# Designing a minibinder for an archaeal serine/threonine kinase

The target is a non-specific serine/threonine protein kinase from Archaea.

Target sequence: MAGDGWLPWISLETIHLGAEAEVISGTWIGRDAVLKRRIPRGYRHPVLERNLSRQRIFAEARILVRLCENGIKSPILFGIDPVEGWIMMSKIGGRSLAQILKEDSDDEVEYKLGQAIREIHSSGISHGDVTTMNAIWCDDDVILIDYGLGRLVAEMEHFGLDLHSLHECLSAHHVDRSKSMERVLEGYLDNSKSDNFDAREVVHRFEAIRGRVRYHA

Starting binder: DRGKERLRRQADEVLEELREVMDSDDADIFFDIFEVIYERSDSDERVLEAFIEFLRRLLEPKKK

Predicted starting complex, target first:
Amino acid sequence: MAGDGWLPWISLETIHLGAEAEVISGTWIGRDAVLKRRIPRGYRHPVLERNLSRQRIFAEARILVRLCENGIKSPILFGIDPVEGWIMMSKIGGRSLAQILKEDSDDEVEYKLGQAIREIHSSGISHGDVTTMNAIWCDDDVILIDYGLGRLVAEMEHFGLDLHSLHECLSAHHVDRSKSMERVLEGYLDNSKSDNFDAREVVHRFEAIRGRVRYHA
Amino acid sequence: DRGKERLRRQADEVLEELREVMDSDDADIFFDIFEVIYERSDSDERVLEAFIEFLRRLLEPKKK
Repeated sequence: MAGDGWLPWISLETIHLGAEAEVISGTWIGRDAVLKRRIPRGYRHPVLERNLSRQRIFAEARILVRLCENGIKSPILFGIDPVEGWIMMSKIGGRSLAQILKEDSDDEVEYKLGQAIREIHSSGISHGDVTTMNAIWCDDDVILIDYGLGRLVAEMEHFGLDLHSLHECLSAHHVDRSKSMERVLEGYLDNSKSDNFDAREVVHRFEAIRGRVRYHA
Repeated sequence: DRGKERLRRQADEVLEELREVMDSDDADIFFDIFEVIYERSDSDERVLEAFIEFLRRLLEPKKK
């Protein structure tokens, strides 16, 4: 069982089973935890498979460590095993924004999502897969999860793509919330932290990415 | 506390051994993980012991 060699890990249930990875809920030393492991595919050469798994695991681990060092709410890294191909972290309690936005008319949630994205961008980090499924509402705040596609030293284009990814998600799955992206951008641009990050340039880049799609309706 | 400080010394020793056998950038991740666990260990020495045991397994001879 994944994580069995890391006493005292106790596996409870698979939360998600995808094509490339399995996410397992459990406890580690009495603490709620999530273990993400690569699903072995027999058609890949073992050396290539191990190298790709190692790269993905270390990249995600580096991001989680940096988030913690910067005081950003995130899963706490509990451990990795680059040989067996897994990463373990604290389980973020709460409900996904995908659920909340379908049930709630209050737009404070979108504003806080914008602030959460701004916070990681201000630290040089892009998420790489910003969706309402990868955002958890916890203790009146938004916590981003699943940094498996993130970049530790991101560039302006990556920051713009994070906002674009969220825009696409909101447009596809939350159409009845007509002002959701506008509210996200308000939170993103809120400069209450007094940092030097050029959030307005990121918004300009996001708008440029959107403008590359011609409208013919 | 004395037990937690002893475990820190044990972890530091194993972490330095890892630095000798793996890429320094990768080994540094385990140093960073340790600091996170150590700072967030509420007097819970079992968290630190589990981490040290895991590090020792990384140093075991290769299997195949």

Every structure and binding outcome here is predicted by computation; none is measured.

## Asp32→Asn

The binder's Asp32, on helix 2, rests against target Val65, near the like charge of Glu69. Taken alone, the Asn variant may well bind as tightly as the starting design, according to the prediction. Asn keeps the Val65 contact, while the pose shifts and trades contacts elsewhere. Removing the charge apparently buys little, and Asp stays.

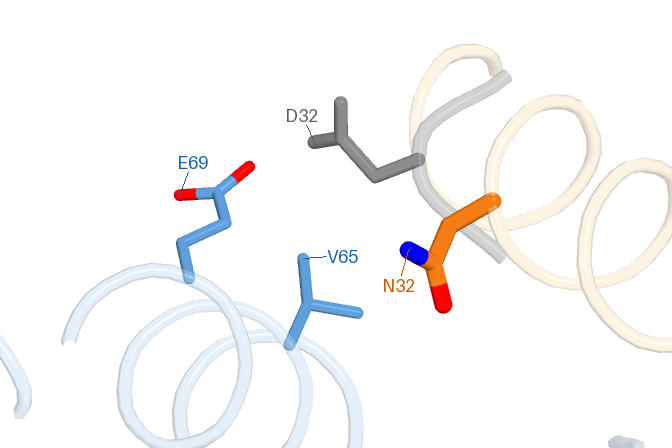
Asp32→Asn beside target Val65 and Glu69, with the old side chain gray, the new one orange and target residues blue. Each close-up shows one of several predicted models, with close polar atoms joined by dashes; the text counts only contacts that most of the models share.

## Ile29→Tyr

A turn earlier, the binder's Ile29 lies against target Phe58 and Arg62. The predicted result with Tyr is a steep decline in affinity. No reliable pose emerges, perhaps because the ring is too bulky here, and the change is dropped.

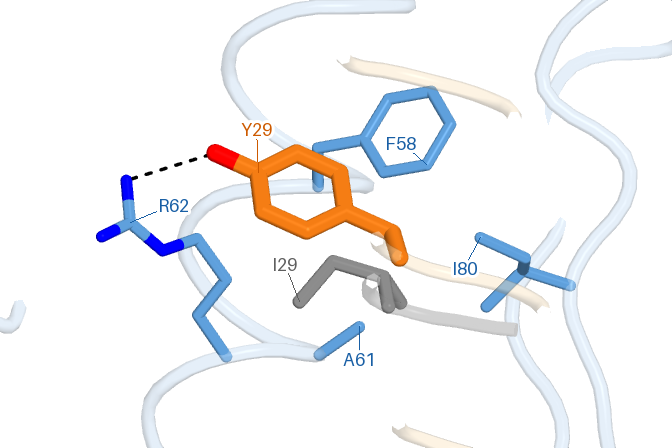
Ile29→Tyr with target Phe58, Ala61, Arg62 and Ile80.

## Ile37→His

Ile37, further along binder helix 2, only grazes target Leu77 and Phe78. It would seem that His leaves predicted affinity higher. It hydrogen-bonds to the Leu77 backbone and lies against Phe78, so a ring with polar atoms probably suits this strand edge. This becomes the best design so far.

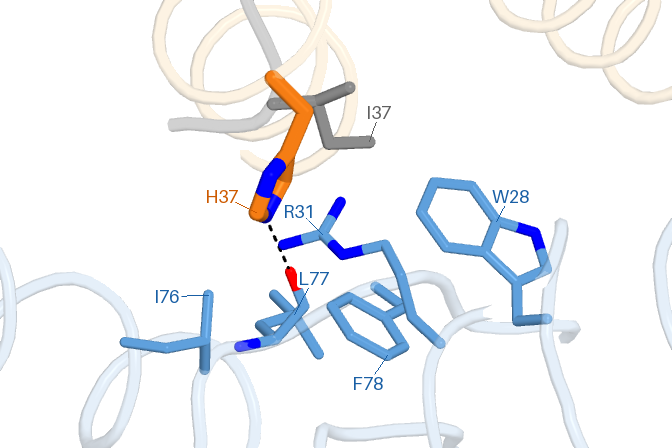
Ile37→His with target Trp28, Arg31, Ile76, Leu77 and Phe78.

## Asp26→Glu + Ile29→Tyr

On helix 2, Asp26 forms salt bridges with target Arg54 and Arg62 and touches Phe58; binder Ile29 meets target Phe58, Ala61, Arg62 and Ile80. Predicted affinity for this variant drops sharply. It cannot be placed with confidence and is discarded. Tyr29 did the same alone, so we learn little about Glu26.

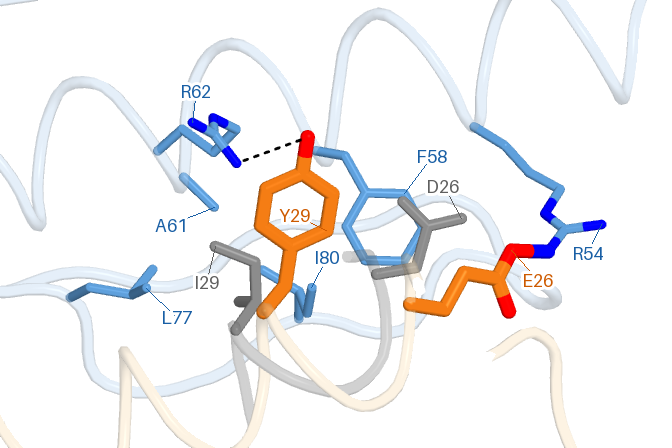
Asp26→Glu + Ile29→Tyr with target Arg54, Phe58, Arg62 and Ile80.

## Val36→Gln + Val47→Pro

Val36, on helix 2, has no stable partner, while Val47, early in helix 3, touches the target's Ile29. The prediction suggests this variant may well bind more tightly than the best design so far. Gln36 reaches target Cys68, and Pro47 meets target Trp28 as well as Ile29. Proline is often tolerated near the start of a helix and sits well against aromatics, but either change could be responsible. Both are kept.

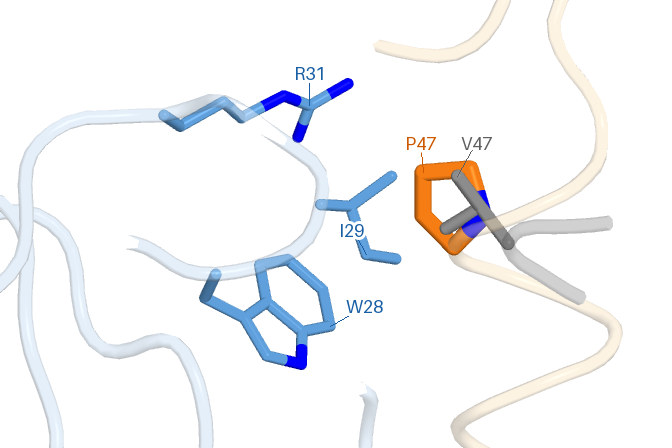
Val47→Pro with target Trp28, Ile29 and Arg31.

## Ile29→Gln

The binder's Ile29 still leans on target Phe58 and Arg62. The computed verdict on Gln is a large loss of affinity. There is no trustworthy pose to inspect, but a longer, polar side chain plausibly fits poorly against Phe58. Ile stays.

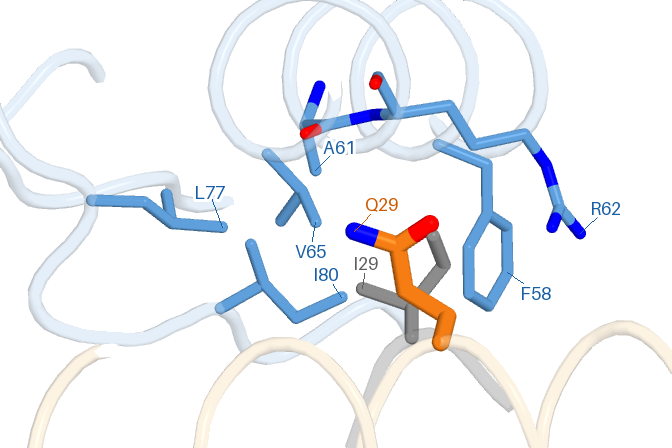
Ile29→Gln with target Phe58, Ala61, Arg62 and Val65.

## Ile29→Val + Arg46→Phe

Binder Ile29 contacts target Phe58 and Arg62, and Arg46, on helix 3, touches the target's own Ile29. The pair would seem to leave predicted affinity far lower, and is dropped. Val29 keeps the same partners, whereas Phe46 finds no lasting contact. That casts suspicion on Phe46, although neither change is isolated.

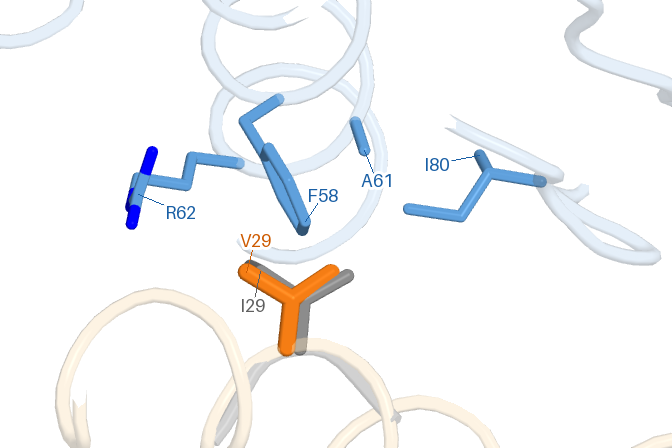
Ile29→Val with target Phe58, Ala61, Arg62 and Ile80.

## Asp26→Ile + Lys62→Arg

Asp26 pairs with target Arg54 and Arg62, and Lys62, late in helix 3, with target Glu84. Predicted affinity falls a long way. Ile26 still touches target Phe58 but cannot form salt bridges, and the binder's new Arg62 merely brushes target Val83. Lost charge pairing is the likely cost, and neither change is kept.

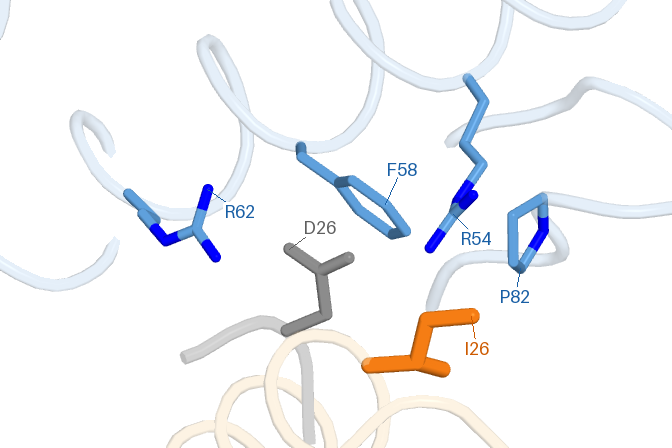
Asp26→Ile with target Arg54, Phe58, Arg62 and Pro82.

## Asp25→Asn + Arg40→Tyr

On helix 2, Asp25 hydrogen-bonds through its backbone to target Arg62, and Arg40 lies against target Ile76. As modelled, this variant may well bind less tightly than the best design so far. Asn25 preserves the hydrogen bond, while Tyr40 sits against target Cys68 instead. Losing the acid near Arg62 or the Ile76 contact could matter; both changes are set aside.

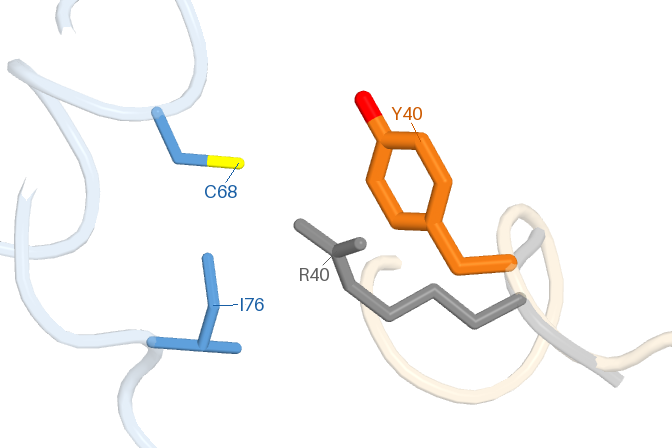
Arg40→Tyr with target Cys68 and Ile76.

## Asp26→Ile

Now Asp26, the partner of target Arg54 and Arg62, changes by itself. The affinity prediction is a steep decline. Ile retains target Phe58 but loses the salt bridges, and binder Phe30 comes off Phe58. This change is enough to explain the earlier loss with Lys62→Arg, and it suggests that the arginines need an acid opposite them. Asp stays.

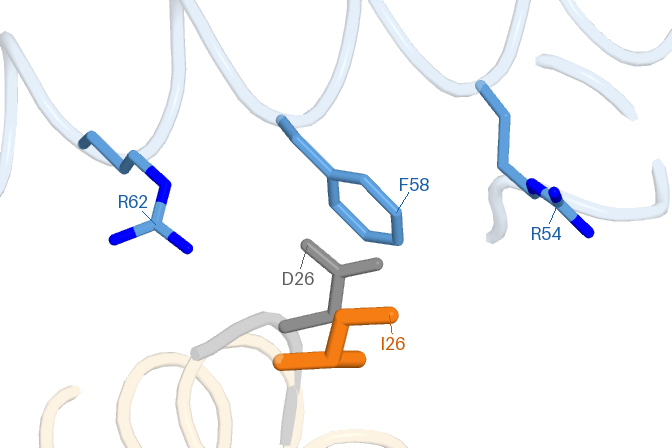
Asp26→Ile with target Arg54, Phe58 and Arg62.

## Phe30→Met + Arg57→Trp

Phe30, on helix 2, nestles among target Phe58, Ile80 and Pro82; Arg57, on helix 3, has no consistent contact. These changes appear to leave computed affinity much lower. Trp57 finds target Trp6, but Met30 only skims Ile80, and binder Asp26 loses its bridge to target Arg62. Removing the Phe30 ring is a plausible but unproven cause. Neither change goes forward.

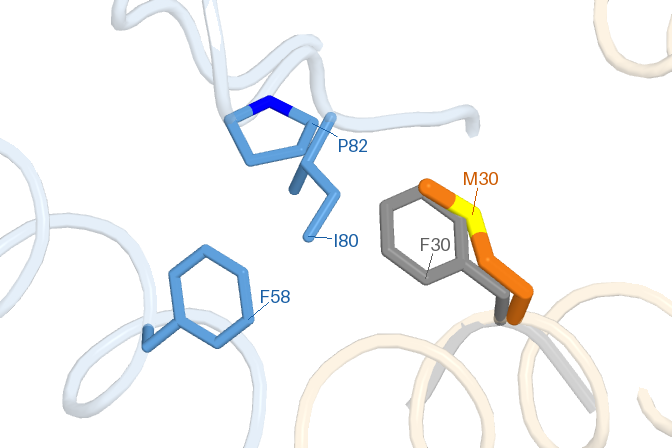
Phe30→Met with target Phe58, Ile80 and Pro82.

## Asp25→Glu

The binder's Asp25 engages target Arg62 through its backbone. Predicted affinity for the Glu variant stays about the same. The hydrogen bond survives, as one would expect of a main-chain interaction, and the best design so far is unchanged.

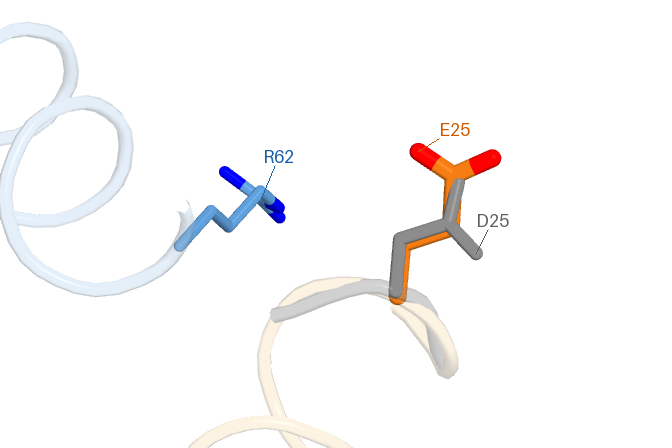
Asp25→Glu with target Arg62.

## Asp26→Glu + Ile29→Val

Asp26 bridges to target Arg54 and Arg62, beside binder Ile29 on target Phe58 and Arg62. Taken together, these changes may well tighten predicted binding. Glu26 holds Arg54 and Phe58, while Arg62 now forms a salt bridge with binder Asp25 in place of the backbone bond. Val29 keeps its partners. Sharing the arginines between neighbouring acids may help, though the contributions cannot be separated. Both changes are carried forward.

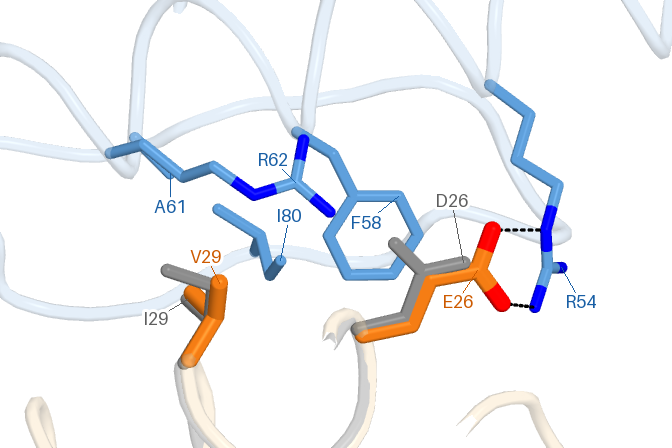
Asp26→Glu + Ile29→Val with target Arg54, Phe58, Ala61, Arg62 and Ile80.

## Phe30→Ile + Arg40→Asp

Phe30 spans target Phe58, Ile80 and Pro82, and Arg40 touches target Ile76. The computed result is a large decline in affinity. Ile30 reaches only Ile80, and Asp40 makes no sustained contact. Either loss of packing could account for it, and the pair is discarded.

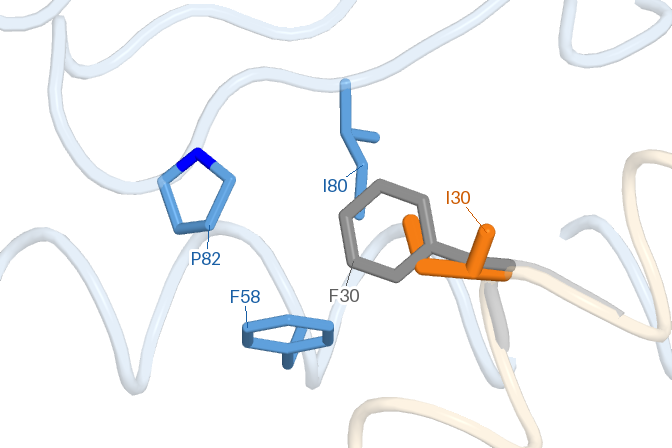
Phe30→Ile with target Phe58, Ile80 and Pro82.

## Lys62→Leu

In the best design so far, Lys62 no longer has a regular partner on the target. It would seem that Leu raises predicted affinity, and it is kept. It makes only glancing contact with target Val83. A nonpolar side chain may suit that loop, but so light a touch hardly explains the gain.

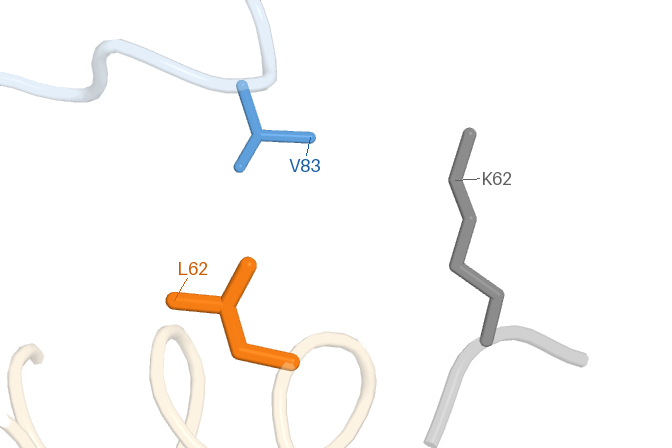
Lys62→Leu near target Val83, with the old binder laid onto the new pose.

## Met22→Asp + Glu26→Lys

Met22, in a binder loop, grazes target Arg54, the salt-bridge partner of binder Glu26. Predicted affinity plunges, no convincing pose is found, and the variant is dropped. Lys26 would put positive charge opposite the target's arginines, a likely penalty, although Asp22 may contribute.

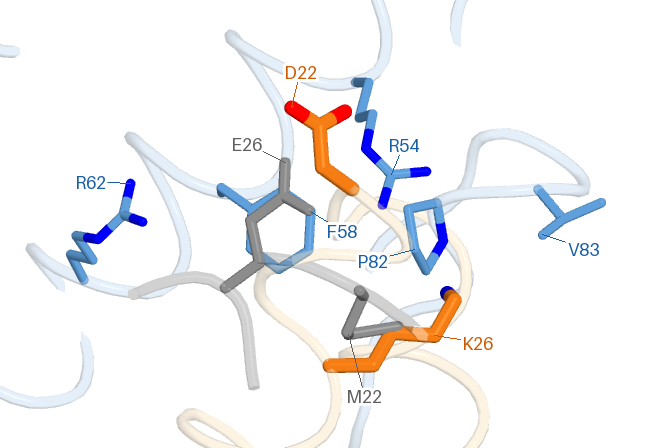
Met22→Asp + Glu26→Lys laid onto the earlier design's pose, with target Arg54, Phe58 and Arg62.

## Phe30→His

Here Phe30, seated among target Phe58, Ile80 and Pro82, is the only residue changed. Taken alone, His is predicted to bind far less tightly. It retains just Ile80, and binder Asp25 loses its salt bridge to target Arg62. A smaller, more polar ring apparently cannot cover this hydrophobic patch, so Phe stays.

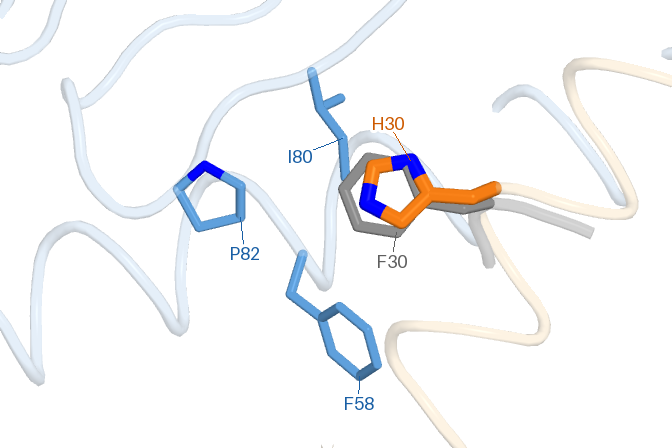
Phe30→His with target Phe58, Ile80 and Pro82.

## Asp32→Ser + Phe54→Ile

Asp32 touches target Val65 near Glu69, and Phe54, on helix 3, lies against target Ile80, Asp81 and Trp86. The affinity prediction is an improvement over the best design so far. Ser32 keeps Val65 without the repulsion, and Ile54 settles among target Trp6, Trp28 and Trp86. Binder Phe51 gains target Gly79, and binder Leu58 gains target Pro82 and Val83. Since neutralizing position 32 with Asn made little difference, a better-seated helix 3 is a tempting explanation, but neither change is tested alone. Both are kept.

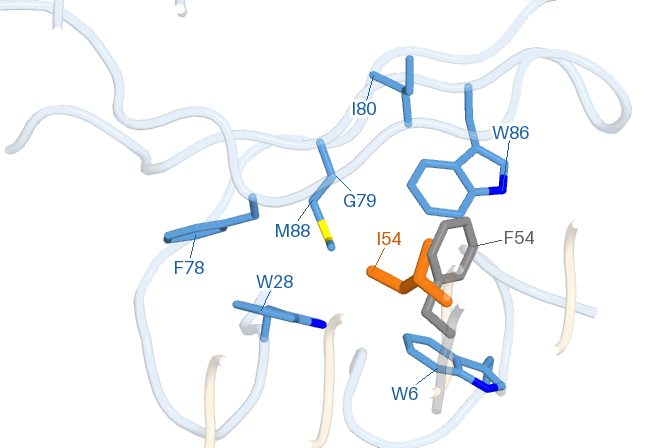
Phe54→Ile with target Trp6, Trp28, Ile80 and Trp86.

## The final design

That variant is the best overall, with predicted binding far better than the start. It carries Asp26→Glu + Ile29→Val + Asp32→Ser + Val36→Gln + Ile37→His + Val47→Pro + Phe54→Ile + Lys62→Leu.

Final binder: DRGKERLRRQADEVLEELREVMDSDEADVFFSIFEQHYERSDSDERPLEAFIEILRRLLEPLKK

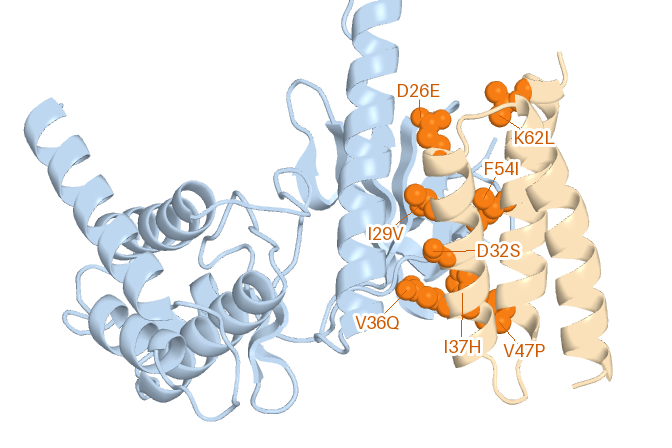
The final complex, with the target pale blue, the binder pale orange and side chains that differ from the start as orange spheres.

## What this target wants from a binder

On binder helix 2, the predictions favor an acid at 26 facing target Arg54, a compact hydrophobic Val or Ile at 29 against target Phe58, and Phe at 30 across target Phe58, Ile80 and Pro82. They also favor His at 37, which hydrogen-bonds to the target backbone, at Phe78 in the final model. Neutral polar Ser32 and Gln36 fit near target Val65 and Cys68, though each arrives with another change.

On helix 3, the predictions favor Pro47 and Ile54 against the target's tryptophans, with the same caveat, and Leu62 near target Val83. In the preceding binder loop, Asp44 pairs with target Arg31 but is never varied.

The predictions argue against Ile at binder position 26, Tyr or Gln at 29, and His at 30. Lys26, Met30, Ile30 and the replacements tried for Arg40 and Arg46 also look unfavorable, but that evidence comes only from paired changes.